Client: My target is a short chain dehydrogenase/reductase domain oxidoreductase from Leptospiraceae: MILPKFKKLQLGRLVFIASSLSIVGSANSVAYSASKHSLIGFVKSLSDEWGPFGITSNAVSPGYIETSMGIQEDQVPDHRNKIIQMTPMRKIASTYEIARVVSFLLNKESSYINGANWTVDGGITAI

My starting minibinder is: SLKEAMLELSKAIIEDAKENYGYDSVTDDEDGNVILIKEDDTVVFFFPSSGAIFVSEYDEDDVDEIKSFVEEIVDKYKAFKLS

The two are predicted to dock like this:
Amino acid sequence: MILPKFKKLQLGRLVFIASSLSIVGSANSVAYSASKHSLIGFVKSLSDEWGPFGITSNAVSPGYIETSMGIQEDQVPDHRNKIIQMTPMRKIASTYEIARVVSFLLNKESSYINGANWTVDGGITAI
Amino acid sequence: SLKEAMLELSKAIIEDAKENYGYDSVTDDEDGNVILIKEDDTVVFFFPSSGAIFVSEYDEDDVDEIKSFVEEIVDKYKAFKLS
């Protein structure tokens, strides 16, 4: 228990990177999806536990993210194309499209956003 | 890979925070943790593979305590996930 040390904190921003699989499931992803679903429960409990001390706890749930190091190697054209076709916006997010949401939640002024799971997934979990 | 995606995302978060919210300095440690510092604020980025990111107001003597707080939270999640 570290509550006494953090009683002096007037502001804290905890953000977890979850996944669209925190909301839905996918074949062959049982452990990953269960883990990401459990993270949302973790975030919500933290929001209640630490909220009185000015600490917010939130999750950002990205869909598929385009990365320069893994894109060419880890992505088969058919898999990537299937994700794109399933996504309402018909694209995969860049890292910057996710990052700006995270940095917004980390901002001092984002003081009343607490216990949220914000999907940033081009709408794939909305349908 | 997921680890590579999280690393690139962490770098993008750092860049966006510097450009839009005024963070002026960045410190990496050997454990892959990233710390952003603003003159009157502290952002503690925790290891991207765990997906935890924390920002706290900074007193110069509190950095290690803030880091330990985040690590304890992350360890609770890891212990739950493994059980």

Consultant: The structures and binding effects here are predictions, not measurements, and they may be mistaken.

Client: In the binder's second helix, I73 rests on target L14, F42 and L46, and K76 on target F42. Tell me if I73K with K76Q compromises binding.

Consultant: No, predicted binding is intact. K73 lies against target L46 and W50 and forms a salt bridge with E49, while Q76 only grazes target F42. The new charge pair may offset the lost hydrophobic contact. The starting design remains the baseline, which only an improved mutant replaces.

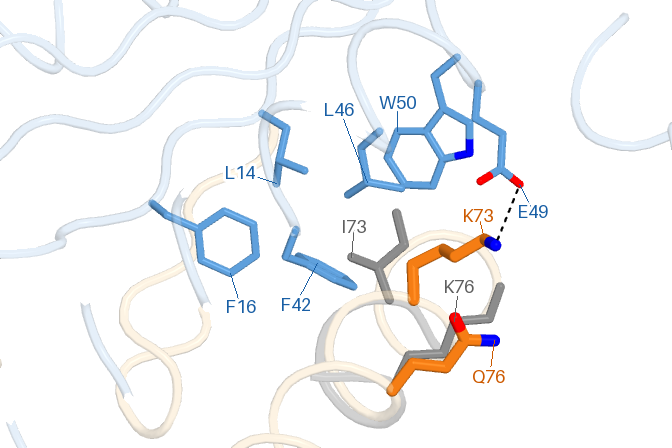
I73K and K76Q near target F42, L46, E49 and W50, with old side chains gray, new ones orange and target residues blue. Only one of the repeated predictions is pictured each time, with dashes for its possible hydrogen bonds; the discussion ignores those that don't recur across predictions.

Client: Binder E4, in the first helix, touches target M69, and D41, in the third strand, makes a salt bridge with target K108. Does E4V with D41Y give better affinity than the baseline?

Consultant: No, predicted affinity is about equal. V4 still meets target M69, and Y41 leans on target K108, so the salt bridge seems replaceable.

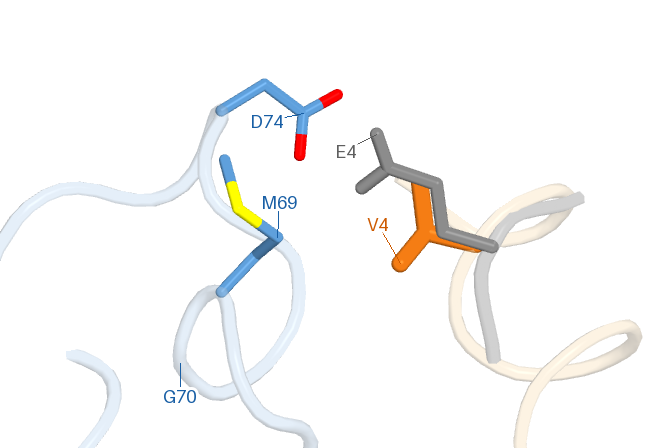
E4V beside target M69, G70 and D74.

Client: Binder S1 just brushes target G70. Does S1T, together with D41Y at that salt bridge, leave affinity intact?

Consultant: Yes, in the model it does. Neither new residue holds a lasting contact with the target, suggesting that both positions are peripheral.

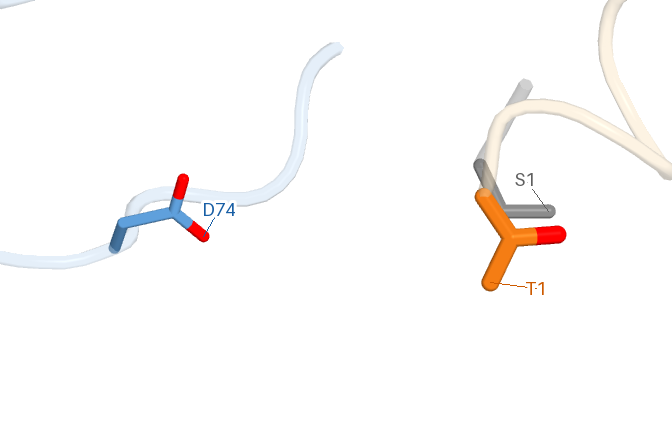
S1T with target D74.

Client: In the binder's fourth strand, I53 pairs backbones with target V15 and touches V15, I17 and L106. Binder F54 covers target G12, R13 and L14. How do I53L and F54M affect the thermodynamic favourability of binding?

Consultant: It is essentially unaffected in the prediction, although the strand slips by one residue. Binder A52 now pairs with target V15, and M54 with target R13, while L53 meets target L14. Backbone hydrogen bonds need no particular side chain, which may let the strand pair in either register.

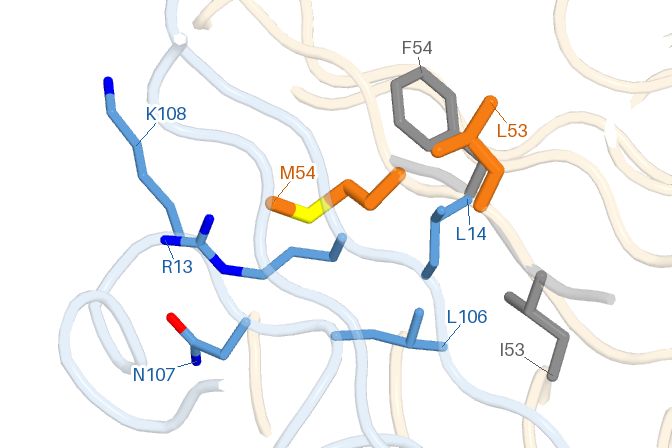
I53L and F54M near target R13, L14, L106 and K108, with the old binder laid onto the new pose.

Client: Binder D41 pairs with target K108, and F80, late in the second helix, sits on target S38. By your best estimate, does D41G with F80Y strengthen, weaken or preserve binding?

Consultant: Preserves it, by this estimate. G41 loses touch with the target and Y80 hardly reaches target S38, so neither original contact looks essential.

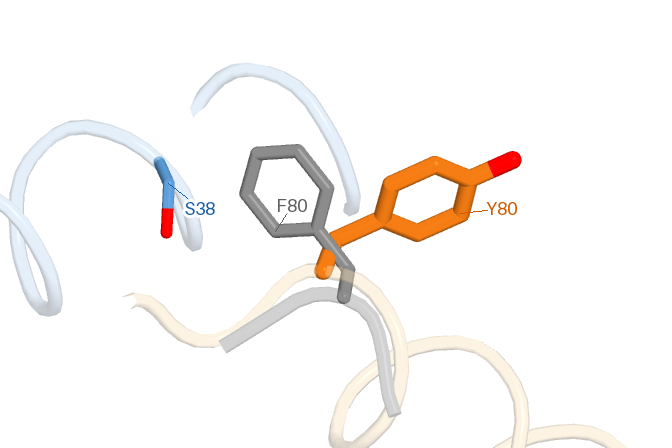
F80Y beside target S38.

Client: Binder A5 skims target T67, and I53 lies against target V15, I17 and L106. Tell me if A5S with I53V compromises binding.

Consultant: No, modelled binding holds. S5 skims target T67 as before. The shorter V53 gives up side-chain contact with target V15 and I17, but keeps L106 and the backbone bond, which may be enough.

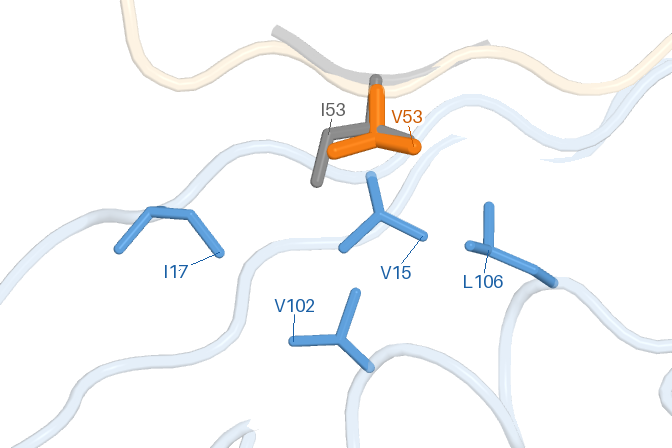
I53V among target V15, I17, V102 and L106.

Client: Binder L9, in the first helix, nestles among target I17, T95, I98 and A99. Binder Y21, in a loop, touches target S103, F104 and N107, and V55 pairs with target R13 and touches L106. Do L9A, Y21M and V55L give better affinity than the baseline?

Consultant: No, predicted affinity is poorer. A9 scarcely reaches target T95, M21 meets target S103 and L106, and L55 keeps valine's contacts. Binder D16 also loses its packing against target R100 and S103. Removing leucine from a largely hydrophobic patch is a plausible cause, but these mutations aren't separated.

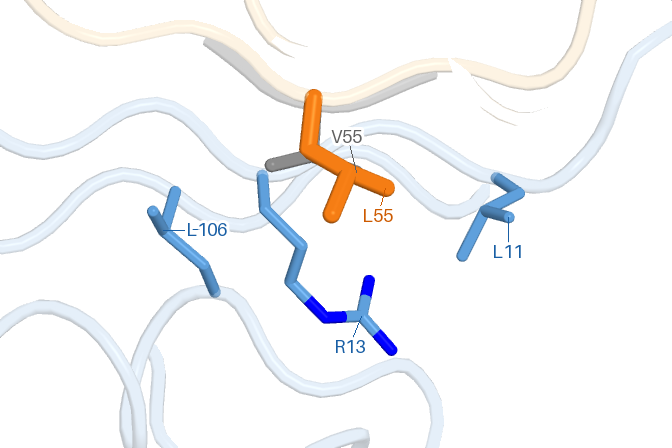
V55L near target L11, R13 and L106.

Client: Binder A5 lies by target T67, E8 touches T67 and hydrogen-bonds to S68 in that target loop, and E57 pairs backbones with target L11. Do A5G, E8K and E57W leave affinity intact?

Consultant: No, predicted affinity drops sharply, and there is no reliable bound structure to read contacts from. Glycine might loosen the helix, the charge reversal might be unwelcome, or tryptophan might crowd the strand's end. I can't tell which.

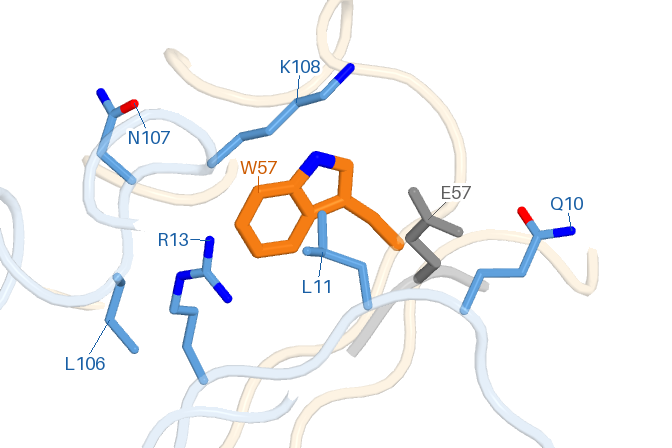
E57W with target Q10, L11, R13, L106 and K108.

Client: Binder L2 grazes target Y32, E72 touches target I2, and F80 rests on target S38. How do L2I, E72F and F80T affect the favourability of binding?

Consultant: The computed favourability is about unchanged. Binder I2 settles on target Y32 and F72 on target L3 and F6, while T80 comes away. Gains and losses at the margins may cancel.

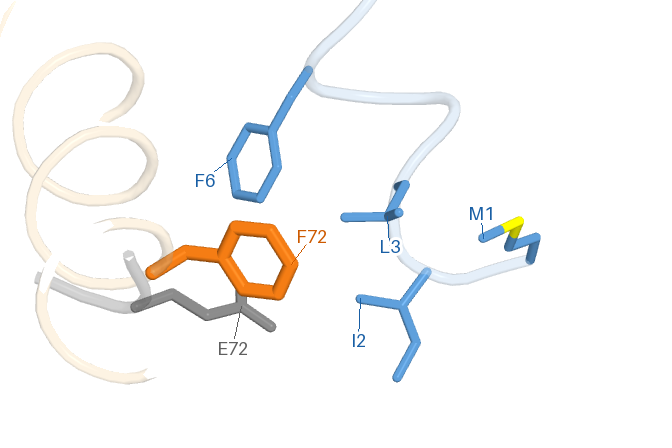
E72F beside target M1, I2, L3 and F6.

Client: Binder L9 occupies the patch around target I17 and I98, and F45, in the third strand, touches target L106. What is your best estimate for L9Y with F45L?

Consultant: They weaken binding, by this estimate. Y9 touches target I17, I65, T95 and I98 but not A99, and L45 makes no stable contact. The binder's F45 contact also disappears in mutants that fare as well as the baseline, so I suspect tyrosine's bulk and hydroxyl suit the patch less well than leucine.

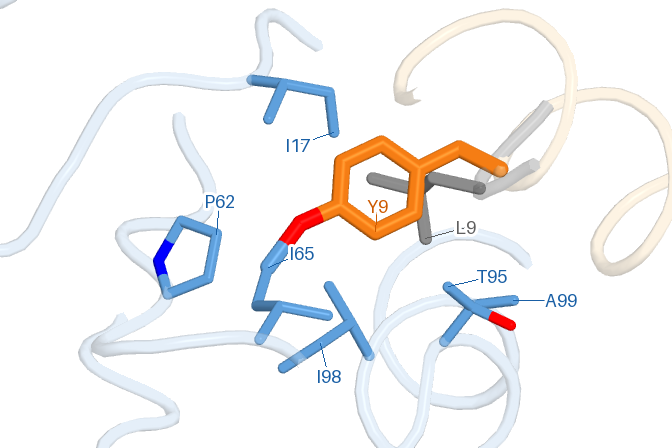
L9Y among target I17, I65, T95, I98 and A99.

Client: Binder E8 hydrogen-bonds to target S68. Binder D16, further along the helix, touches target R100 and hydrogen-bonds to S103. Tell me if E8D with D16L compromises binding.

Consultant: Yes, predicted binding is severely compromised, and no dependable pose emerges. Leucine cannot make aspartate's side-chain hydrogen bond, and aspartate is a poorer helix former than glutamate. Either could matter, but there are no contacts to settle it.

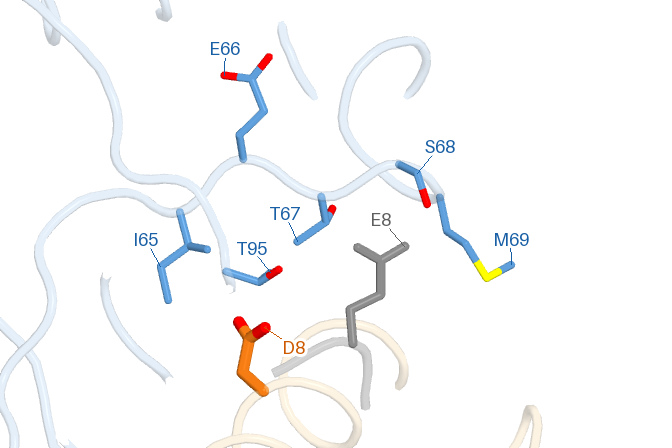
E8D near target T67, S68, M69 and T95, with the mutant laid onto the earlier design's pose.

Client: Besides binder E8 on target T67 and S68, there is V55 on target R13 and L106, and E65, in the second helix, on target K5. Do E8A, V55A and E65D give better affinity than the baseline?

Consultant: Yes, predicted affinity is better, and this mutant becomes the baseline. A8 only brushes target T67 and T95, A55 keeps its backbone bond to target R13 and its contact with L106, and D65 grazes target P4. Binder E72 picks up target M1. These mostly thinner contacts don't explain the gain, though alanine at position 8 may steady the helix. The hydrogen bonds to target S68 appear dispensable, so their loss alone is unlikely to explain the E8K and E8D mutants.

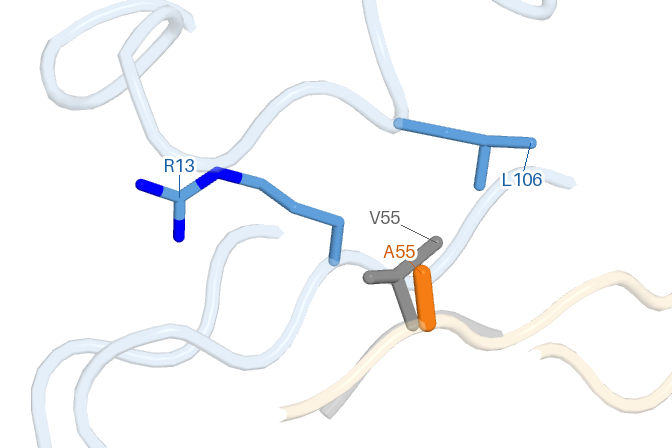
V55A beside target R13 and L106.

Client: In this baseline, binder I53 touches target I17 and L106, and D59, in a loop, barely reaches target K8. Do I53M and D59Y leave affinity intact?

Consultant: Yes, predicted affinity is intact. M53 keeps the backbone bond to target V15 and extends to V102, while Y59 finds no regular partner. Position 53 seems to accept several hydrophobic shapes.

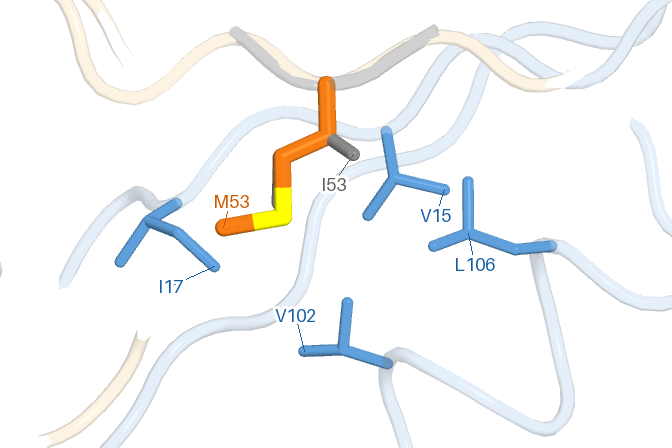
I53M among target V15, I17, V102 and L106.

Client: Binder F54 lies across target L9, G12, R13 and L14, and I66, in the second helix, grazes target P4. How do F54Q and I66L affect the favourability of binding?

Consultant: It goes down steeply in the prediction. The binder shifts, neither new residue keeps a steady hold, and binder G51 and A52 lose target I17 and F16. Since the mutant containing F54M holds up, albeit in another register, position 54 may need hydrophobicity more than a ring. I66L could also contribute.

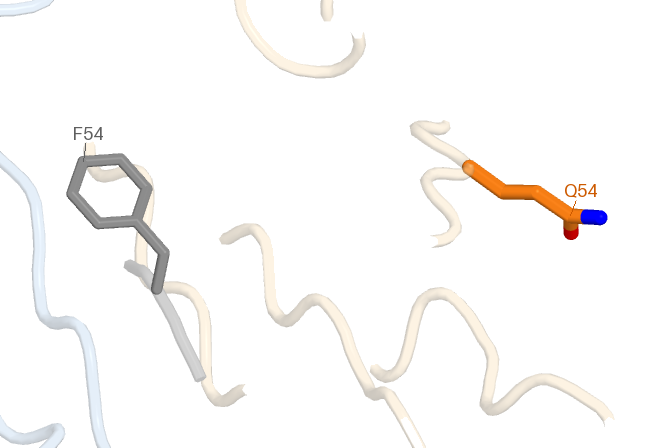
F54Q, with the old binder laid onto the new pose.

Client: Binder I53 touches target I17 and L106, and I73 target L14, F42 and L46. Binder Y77 rests on target L39 and F42 and hydrogen-bonds to S35. What is your best estimate for I53V, I73M and Y77M?

Consultant: They weaken binding, by this estimate. V53 loses target I17, M73 adds target F16 and W50, and M77 touches target F16, L39 and F42 without bonding to S35. An earlier mutant tolerates I53V, and another tolerates lysine at 73, so losing tyrosine's ring and hydroxyl is my main suspect, though it isn't isolated.

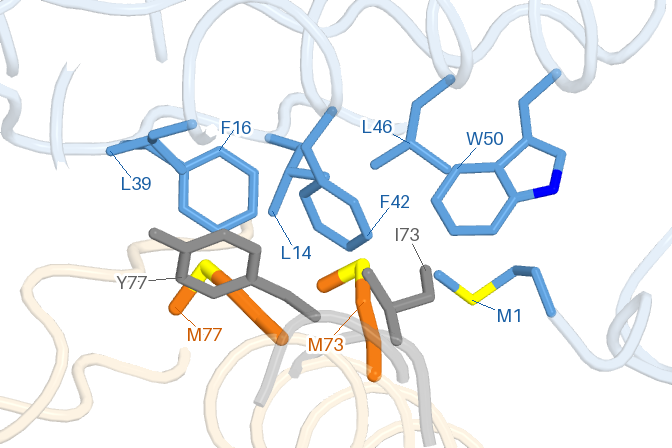
I73M and Y77M near target L14, F16, L39, F42, L46 and W50.

Client: Binder L2 has no steady partner in this baseline, and D62, in the second helix, skims target K5 and K8. Tell me if L2E with D62E compromises binding.

Consultant: No, predicted binding is much the same. E2 touches target Y32 and forms a salt bridge with K36, and E62 meets target F6. An exposed charge pair competes with water, which may be why it adds little.

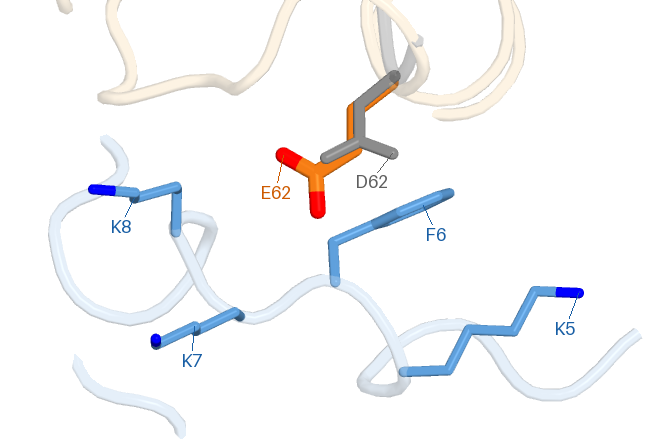
D62E beside target K5, F6, K7 and K8.

Client: In the binder's first helix, I13 touches target A99 and V102, and A17 barely meets target S103. Do I13L and A17F give better affinity than the baseline?

Consultant: Yes, predicted affinity is far better, making this the new baseline. F17 spreads over target V102, S103 and L106. L13 takes over target I17, I98 and A99 from binder L9, which now touches target I65 and T95. The ring probably covers hydrophobic surface that alanine couldn't reach, with leucine filling the neighbouring patch, but the two share the credit.

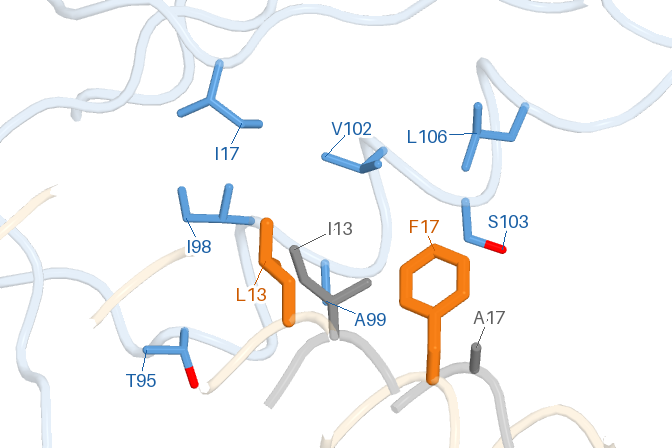
I13L and A17F near target I17, I98, A99, V102, S103 and L106, with the old binder laid onto the new pose.

Client: Which design is best overall?

Consultant: That last mutant, carrying E8A, I13L, A17F, V55A and E65D. It has a confidently modelled interface and is predicted to bind far better than the start: SLKEAMLALSKALIEDFKENYGYDSVTDDEDGNVILIKEDDTVVFFFPSSGAIFASEYDEDDVDDIKSFVEEIVDKYKAFKLS

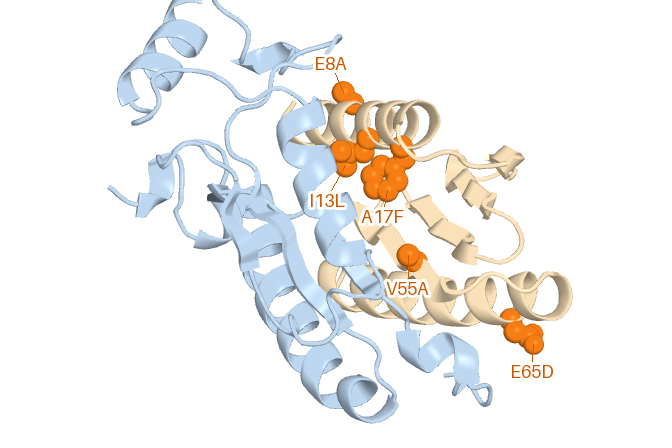
The final complex, with the target pale blue, the binder pale orange and side chains that differ from the start as orange spheres.

Client: What does this target want from a binder?

Consultant: The predictions favor a paired strand flanked by helices that cover hydrophobic surface. Binder G51, I53 and A55 bond to the backbone of target I17, V15 and R13. Positions 53 and 54 do well with hydrophobic side chains, and alanine suffices at 55.

In the binder's first helix, they favor alanine at 8, leucines at 9 and 13, and phenylalanine at 17, along the target face running from T95 to L106. Binder D16, now hydrogen-bonded to target T95, seems worth keeping. In the second helix, they favor I73 against target L14, F42 and L46, and Y77 with its hydroxyl on target S35. Changes at binder positions 2, 41 and 80, and salt bridges at the rim, appear to matter little.

The mutations to avoid are glutamine at binder position 54, alanine or tyrosine at 9, lysine or aspartate at 8, leucine at 16 and methionine at 77. Each is seen only alongside other mutations, so these cautions are inferences.